Minibinder design against a bacterial Aha1-like domain

The target was a bacterial protein containing an Activator of Hsp90 ATPase homologue 1/2-like C-terminal domain. Its binding site combined an exposed strand edge with a largely aromatic pocket between the sheet and a helix. All structures and binding effects described here came from prediction, not measurement.

Target sequence: MKITVSTDIKAPIAEVWRFYNSPEDIKVWNTASPDWHTTASTVDLRVGGTFSSRMEAKDGSFGFDFAGQYTKVEAPNLIEYEFGGRFGQVVFTEGSEGVTVTVAFDGEDTHSEEQQRAGWQAILDNFGRHVLASTHQS

Starting minibinder, 77 residues: QRKRRVRVRPFQLGPDRFRLDIIVEYPNSPDQRQTLRVNKEGRKEIVDDDDSDEEIYEKILEHLERKGHGNVLNFLR

A model of the two together, with the target as the first chain:
């Protein structure tokens, strides 16, 4: 099962790419809800490089690592990676009104597709909000 | 098919405080290992002493879903 989510961001592709892959920005946008935060992030953005983000509930009750390895990096348009033995892909497509960011990954047959999609879509939407807030500050 | 292994490691943080580290490993992809940390103040509310490591992991995921943290399950599967 392959799950795909997408969002449209009215910002230059170079900025969208930079915000997606910068650990300081990842720590801000990579959260599923306001009850969680990412407390550490590392990115080695190259084929064979790794990424890791430490995600924690703000009340201290839970925490986990989201970690994987890049299998393809074609700036500024494409990232592919593996995490937990599953394939993930991020495509950045420049259009007339901005950038469409499409995230696709392998789902599990034993888990709800709708819940998986909703979770990834929420994070991707949060990324889009972060990019827009960051480009409008100046 | 990918095969995962789950191990649970308790750590004592104080007289009545514990942490459970739940380590999910992928033998064919060791760089993708995950560690879920659970503070132990509520251990007896979530898991039984005779649960296997896999049963403990499953109960923690169910607990996260019941608490409305279903979105994080995407990172733990």
């Amino acid at each position: 099962m392959k799950i795909t989510v997408s969002t449209d961001i009215k910002a230059p592709i170079a900025e969208v790419w930079r915000f997606y892959n910068s650990p300081e920005d990842i720590k801000v946008w990579n959260t599923a809800s306001p009850d969680w935060h990412t407390t550490a992030s590392t990115v080695d953005l190259r084929v064979g490089g790794t990424f890791s983000s430490r995600m924690e509930a703000k009340d201290g009750s839970f925490g986990f690592d989201f970690a994987g390895q890049y299998t393809k990096v074609e700036a500024p348009n494409l990232i592919e990676y593996e995490f937990g033995g599953r394939f993930g892909q991020v495509v950045f497509t420049e259009g007339s009104e901005g950038v469409t960011v499409t995230v696709a990954f392998d789902g599990e047959d034993t888990h709800s597709e709708e819940q998986q999609r909703a979770g990834w879509q929420a994070i991707l939407d949060n990324f889009g909000r972060h990019v827009l807030a960051s480009t409008h500050q100046s | 098919q990918r095969k995962r292994r789950v191990r649970v490691r308790p750590f004592q943080l104080g007289p009545d405080r514990f942490r459970l580290d739940i380590i999910v490993e992928y033998p064919n992809s060791p760089d993708q290992r995950q560690t879920l940390r659970v503070n132990k103040e509520g251990r007896k509310e979530i898991v039984d002493d005779d649960d296997s490591d896999e049963e403990i992991y499953e109960k923690i995921l169910e607990h996260l879903e019941r608490k409305g943290h279903g979105n994080v399950l995407n990172f733990l599967r």

Initially, the binder's third strand and the adjoining loop paired with the backbone of target Ser61, Gly63 and Asp65. Its third helix placed Phe75 among target Met55, Phe64, Phe66, Trp120 and Ile123. Each variant was made from the best binder so far, called the working design, and compared with it.

Asn71Trp was predicted to be an improvement and was carried forward. In the binder's third helix, asparagine had rested against target Ala32 and Gly119. Tryptophan kept the Ala32 contact and reached target Ser33, Trp36, Met55 and Ile123. Its large ring probably filled hydrophobic space that a small amide could not.

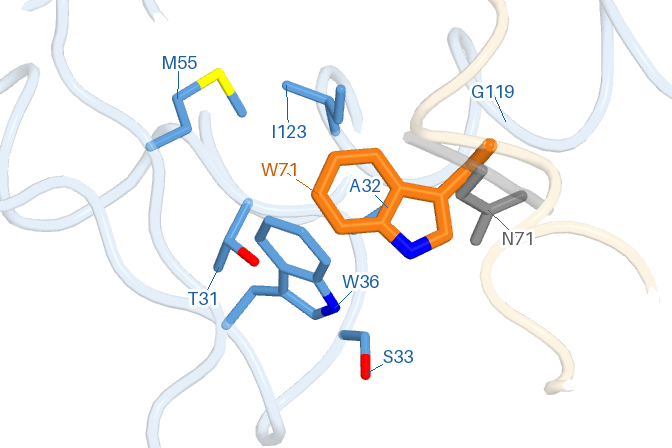
Asn71Trp, with the old side chain in gray, the new one in orange, and target residues including Trp36, Met55 and Ile123 in blue. Here and below, any dashes link polar atoms that lie close in one sampled model; the discussion ignores those that don't recur across predictions.

With Leu73Phe in place, the binder was predicted to outbind the working design, and the mutation was kept. Leucine at this third-helix position had touched target His111. Phenylalanine also reached target Glu108 and Gln116, and its backbone hydrogen-bonded to target Arg86. The broad ring may have covered this polar rim better, although contacts also changed elsewhere.

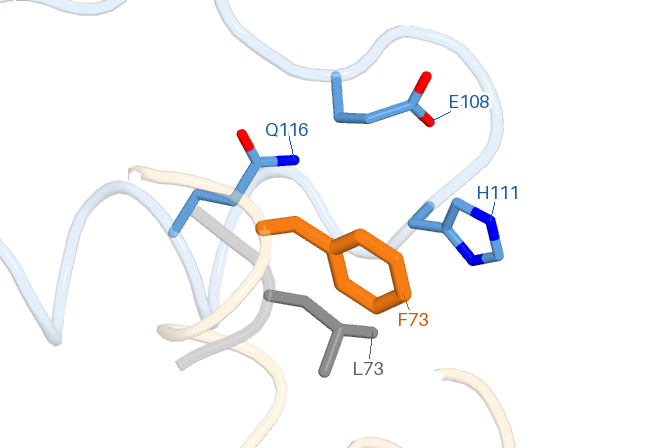
Leu73Phe beside target Glu108, His111 and Gln116.

Under Leu76Ile, computed affinity fell sharply, so leucine stayed. Both side chains lay against target Phe64 from the binder's third helix, but the backbone hydrogen bond to target Arg86 disappeared. Isoleucine branches next to the backbone, which may have displaced the helix end in this particular design.

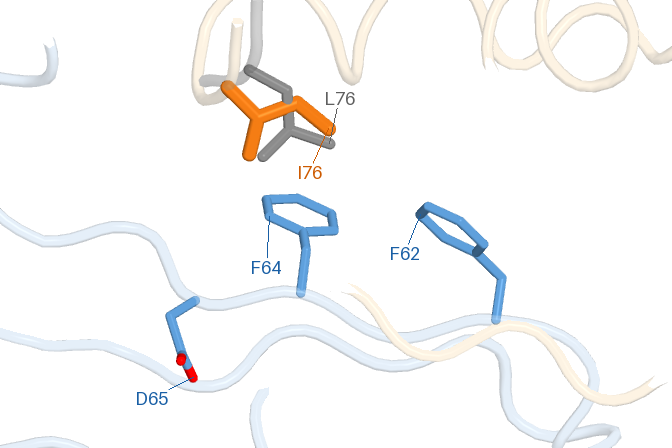
Leu76Ile with target Phe62, Phe64 and Asp65.

The Glu58Gln variant was expected to bind about as well as the working design and was not adopted. This residue in the binder's second helix only grazed target His111 in either form, suggesting that its charge mattered little to the interface.

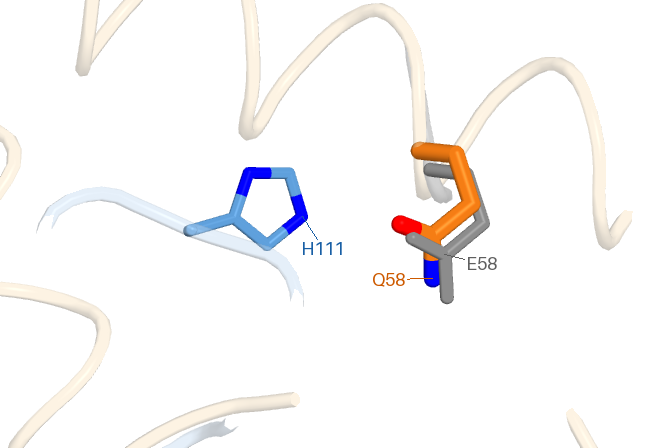
Glu58Gln near target His111.

The Arg2Lys/Gly70Met variant bound far worse in the prediction and was dropped. Binder Arg2, in a loop, had no stable target partner, whereas lysine sat near the like charge of target Arg86. In the third helix, methionine touched target His111 and Gln115 but lacked glycine's backbone hydrogen bond to Gln115. Either repulsion or the added bulk could have contributed, and the two were not separated.

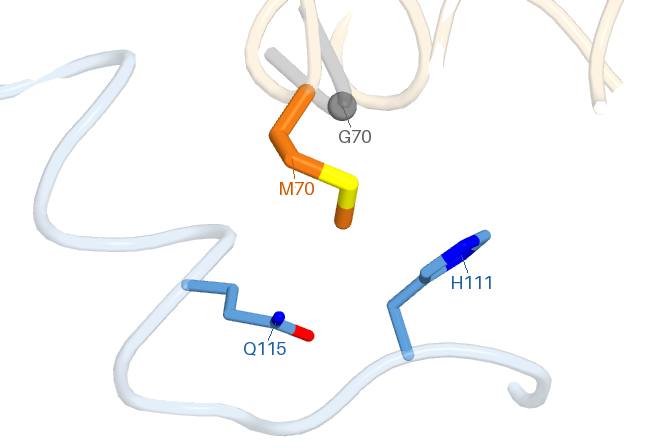
Gly70Met beside target His111 and Gln115.

According to the structural model, Leu36Gly greatly decreased binding, and it was discarded. Leucine in the binder's third strand had leaned on target Phe64, while glycine only brushed target Phe62 and Gly63. Removing the side chain probably cost hydrophobic burial and loosened a strand that paired with the target.

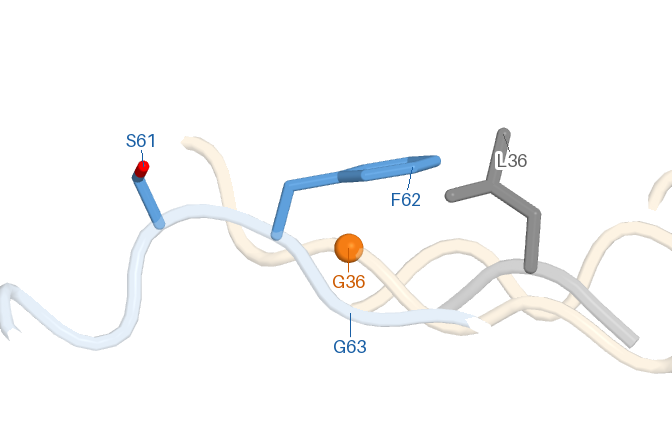
Leu36Gly near target Ser61, Phe62 and Gly63, with the old binder overlaid on the new pose.

Arg2Ser/His69Met/Asn74Met/Phe75Leu was predicted to be a major setback and was not kept. Binder Arg2 and His69 had made little contact, but Asn74 had met target Phe105, Gln116 and Trp120, and Phe75 had occupied the aromatic pocket. The variant could not be placed reliably on the target, so its contacts were unknown. Changing both pocket residues was a plausible cause, though no single mutation could be blamed.

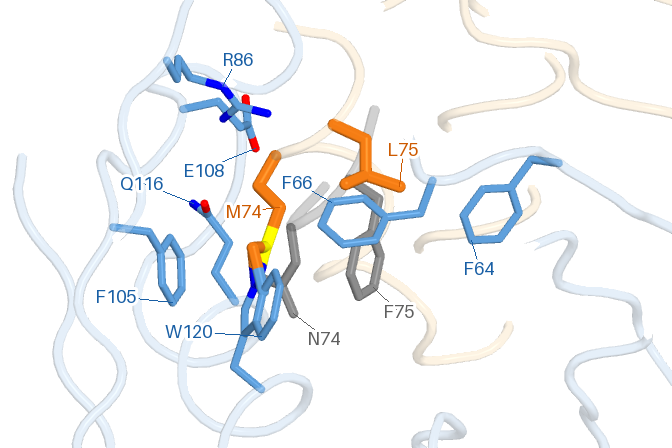
Asn74Met/Phe75Leu with target residues including Phe64, Phe66, Gln116 and Trp120.

With Phe73Leu/Asn74Phe in place, the modelled binder fell far short of the working design, which was retained. Leu73 lost the steady contacts that phenylalanine had made along the target's rim. Binder Phe74 added target Phe83 to its neighbors and bonded through its backbone to target Arg86, but gave up asparagine's hydrogen bond to the backbone of target Gln116. The extra aromatic contact apparently did not offset these losses.

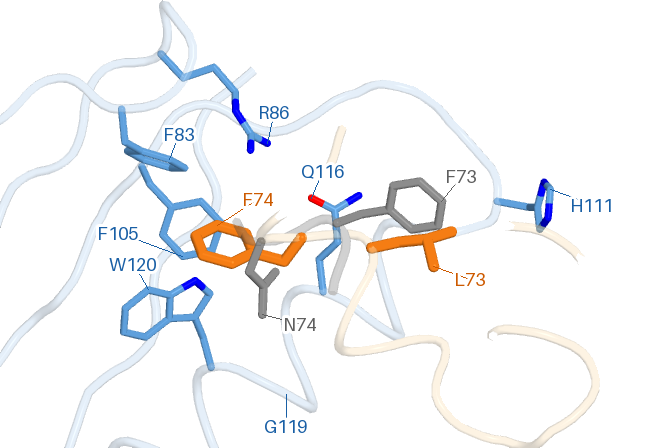
Phe73Leu/Asn74Phe with target residues including Phe83, Arg86, His111 and Trp120.

Under Gln34Met/Asn74Ser, predicted affinity went up, and both mutations entered the working design. In the binder's third strand, Gln34 had hydrogen-bonded to the backbone of target Asp65. Methionine instead lay against target Phe62 and Phe64, a natural setting for a flexible, nonpolar chain. Binder Ser74 exchanged asparagine's bond to target Gln116 for one to target Trp120, with a backbone bond to target Arg86. The binder also shifted on the target, so the gain could not be assigned to either mutation.

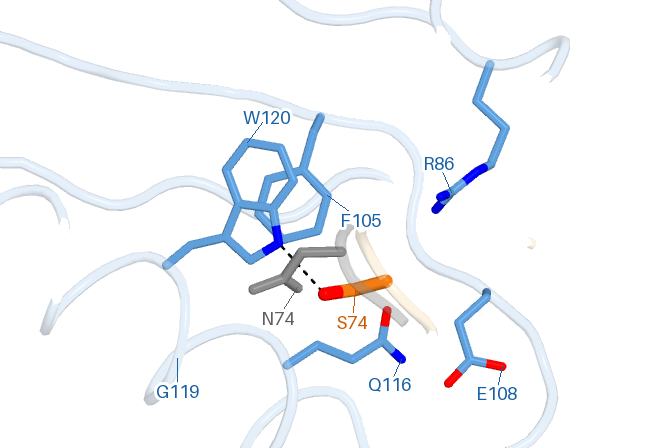
Asn74Ser with target residues including Arg86, Gln116 and Trp120.

The Leu36Gln/Leu64Met variant was expected to bind less tightly than the working design and was set aside. The two positions, in the binder's third strand and second helix, touched target Phe62 both before and after, so their contacts did not explain the decline. A polar amide may simply have suited that ring less well than leucine.

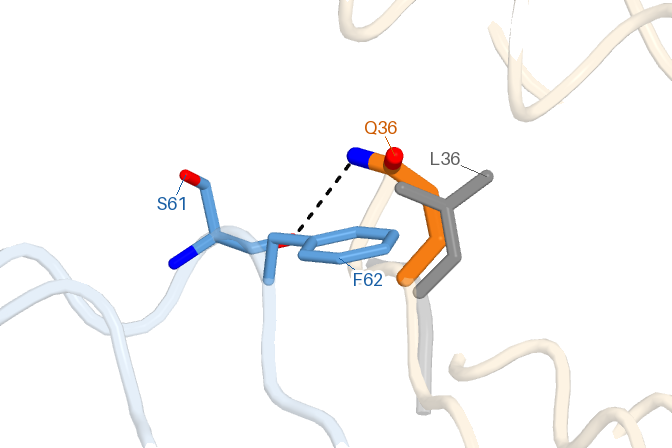
Leu36Gln beside target Ser61 and Phe62.

The Lys3Asn/Asn28Thr/His69Met/Leu76Ile variant bound better in the prediction and became the working design. In the binder's loops, position 3 still had no stable partner, while Thr28 turned a glancing contact with target Glu82 into a hydrogen bond. In the third helix, Met69 kept histidine's contact with target Trp36 and added target Phe62. Ile76 touched target Phe64 as leucine had. Leu76Ile had been very costly alone, but by now position 76 had no bond to target Arg86 to lose, which may explain why it was tolerated. The individual contributions remained unresolved.

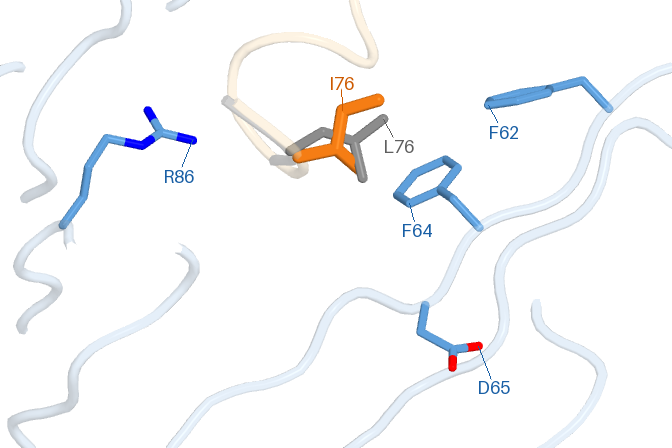
Leu76Ile with target Phe62, Phe64, Asp65 and Arg86.

According to the structural model, Arg2Phe/Glu65Gln/Val72Gly/Ser74Thr decreased binding, and none of it was kept. Binder Arg2 had by then formed a hydrogen bond to the backbone of target Gly85, and Glu65 in the second helix had one to target His111. Both were lost. Gly72 gave up nearly all of valine's packing against target Trp36 and Phe64, and glycine also tends to destabilize helices. Binder Thr74 preserved serine's hydrogen bonds, making the other mutations likelier causes.

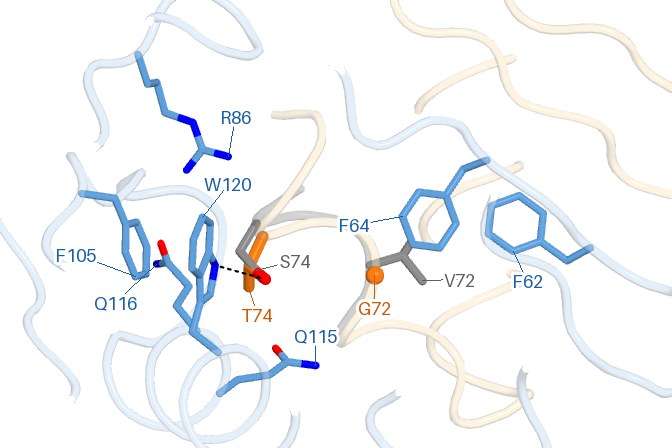
Val72Gly/Ser74Thr with target residues including Phe64, Arg86 and Trp120.

Tyr26Phe/Arg77Phe was predicted to be a wash, leaving the working design unchanged. Either ring at binder loop position 26 rested on target Gly84. At the binder's C terminus, Arg77 had touched target Glu108 and made a backbone hydrogen bond to target Arg86, whereas phenylalanine lay against target Phe83, Gly84 and Arg86. The new packing may have balanced the lost polar contacts, which included the bond from binder Thr28 to target Glu82.

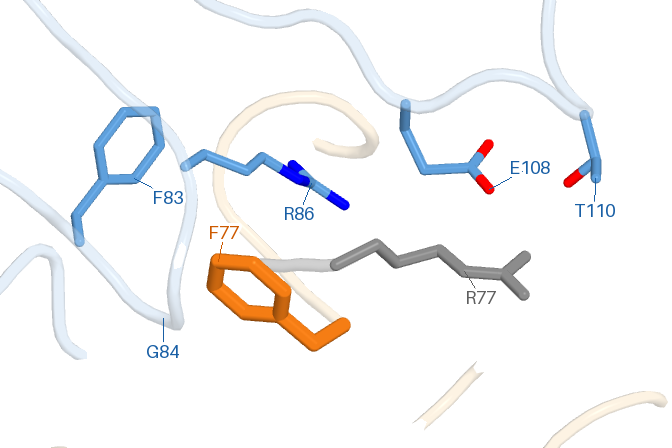
Arg77Phe with target residues including Phe83, Gly84, Arg86 and Glu108.

With Asn3Lys/Met69His/Phe73Leu/Ser74Asn in place, the binder was predicted to underperform the working design, so these reversions to starting residues were dropped. Binder position 3 remained without a steady contact. His69 lost target Phe62, Leu73 lost target Glu108, and Asn74 hydrogen-bonded to the backbone of target Gln116 instead of to Trp120. A new backbone bond from Leu73 to target Arg86 apparently did not compensate. The result supported the three replaced helix residues as a group.

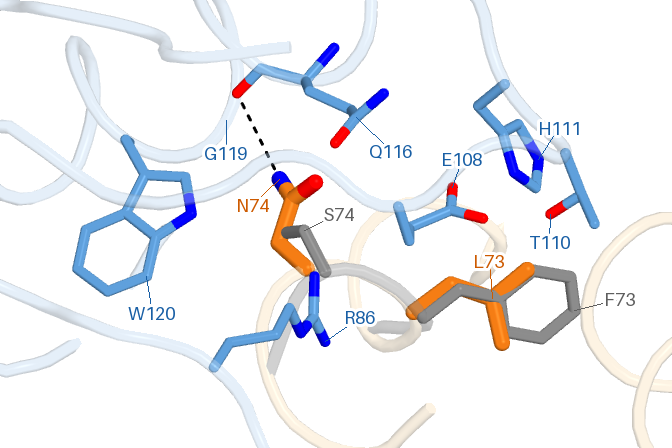
Phe73Leu/Ser74Asn with target residues including Glu108, His111, Gln116 and Trp120.

Under Met69Ile, computed affinity held steady, and methionine was retained. Isoleucine kept the contact with target Phe62 but no longer reached target Trp36. Elsewhere, binder Arg77 gained a salt bridge to target Glu108, and binder Phe73 a backbone bond to target Arg86. These adjustments may have made up for the shorter side chain.

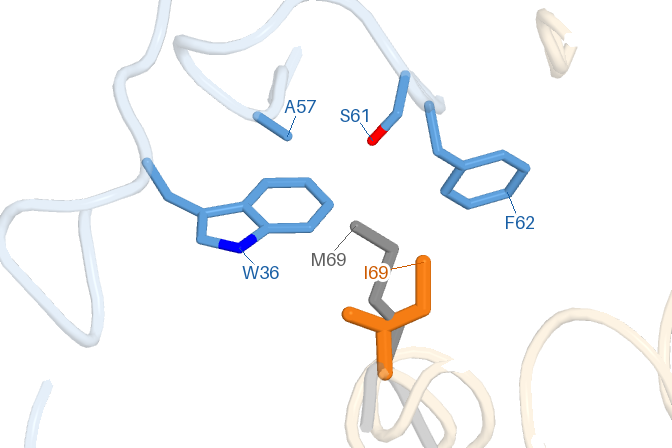
Met69Ile with target Trp36, Ala57, Ser61 and Phe62.

The Tyr26Asn/Phe75Val variant was expected to bind far less tightly than the working design and was discarded. Asn26 still touched target Gly84, as tyrosine had. Val75 stayed against target Phe64 and Phe66 but fell short of Trp120 and Ile123 on the target's helix. An underfilled pocket was the likelier explanation, although Phe75Val was not tested alone.

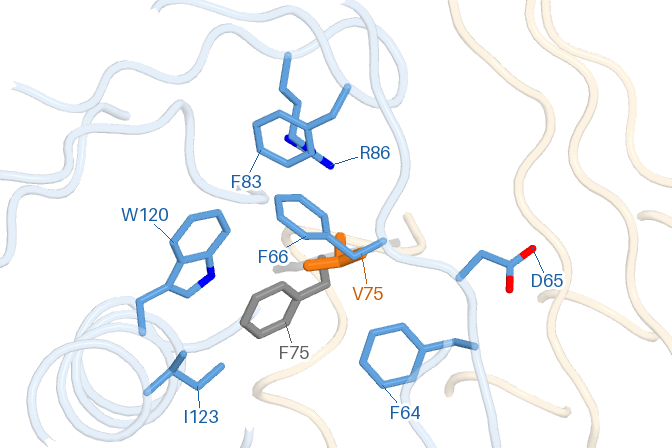
Phe75Val with target residues including Phe64, Phe66, Trp120 and Ile123.

The best design overall carried Lys3Asn/Asn28Thr/Gln34Met/His69Met/Asn71Trp/Leu73Phe/Asn74Ser/Leu76Ile. It was predicted to bind far better than the starting minibinder, and its interface was modelled with confidence. Its strand pairing had moved by two residues, so that binder Arg33, Thr35 and Arg37 now bonded to the backbone of target Asp65, Gly63 and Ser61.

Final sequence: QRNRRVRVRPFQLGPDRFRLDIIVEYPTSPDQRMTLRVNKEGRKEIVDDDDSDEEIYEKILEHLERKGMGWVFSFIR

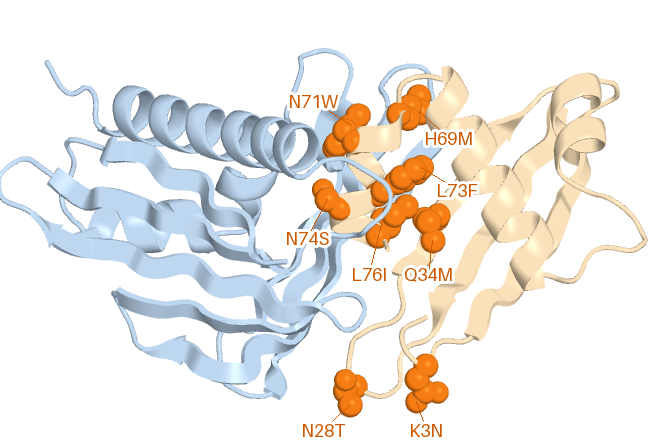
The final complex, with the target in pale blue, the binder in pale orange, and side chains that differ from the start as orange spheres.

Overall, the predictions favored a binder that paired a strand with the target's sheet edge and filled the neighboring pocket from a helix. On that helix they favored large aromatics: Trp71 toward target Trp36 and Met55, Phe73 along the polar rim, and Phe75 spanning from sheet to helix. The first two were supported by single mutations, the third only by combined ones. Small, hydrogen-bonding serine appeared to suit binder position 74, beside target Trp120. Nonpolar side chains at binder positions 34, 36, 64, 69, 72 and 76 covered the patch formed by target Trp36, Phe62 and Phe64.

The predictions disfavored variants with glycine at binder position 36 or 72, a polar residue at 36, a bulky hydrophobic residue at 74, or a smaller side chain at 75, though most of those changes came in combination. Even swapping leucine for isoleucine at position 76 was disfavored while the backbone there bonded to target Arg86.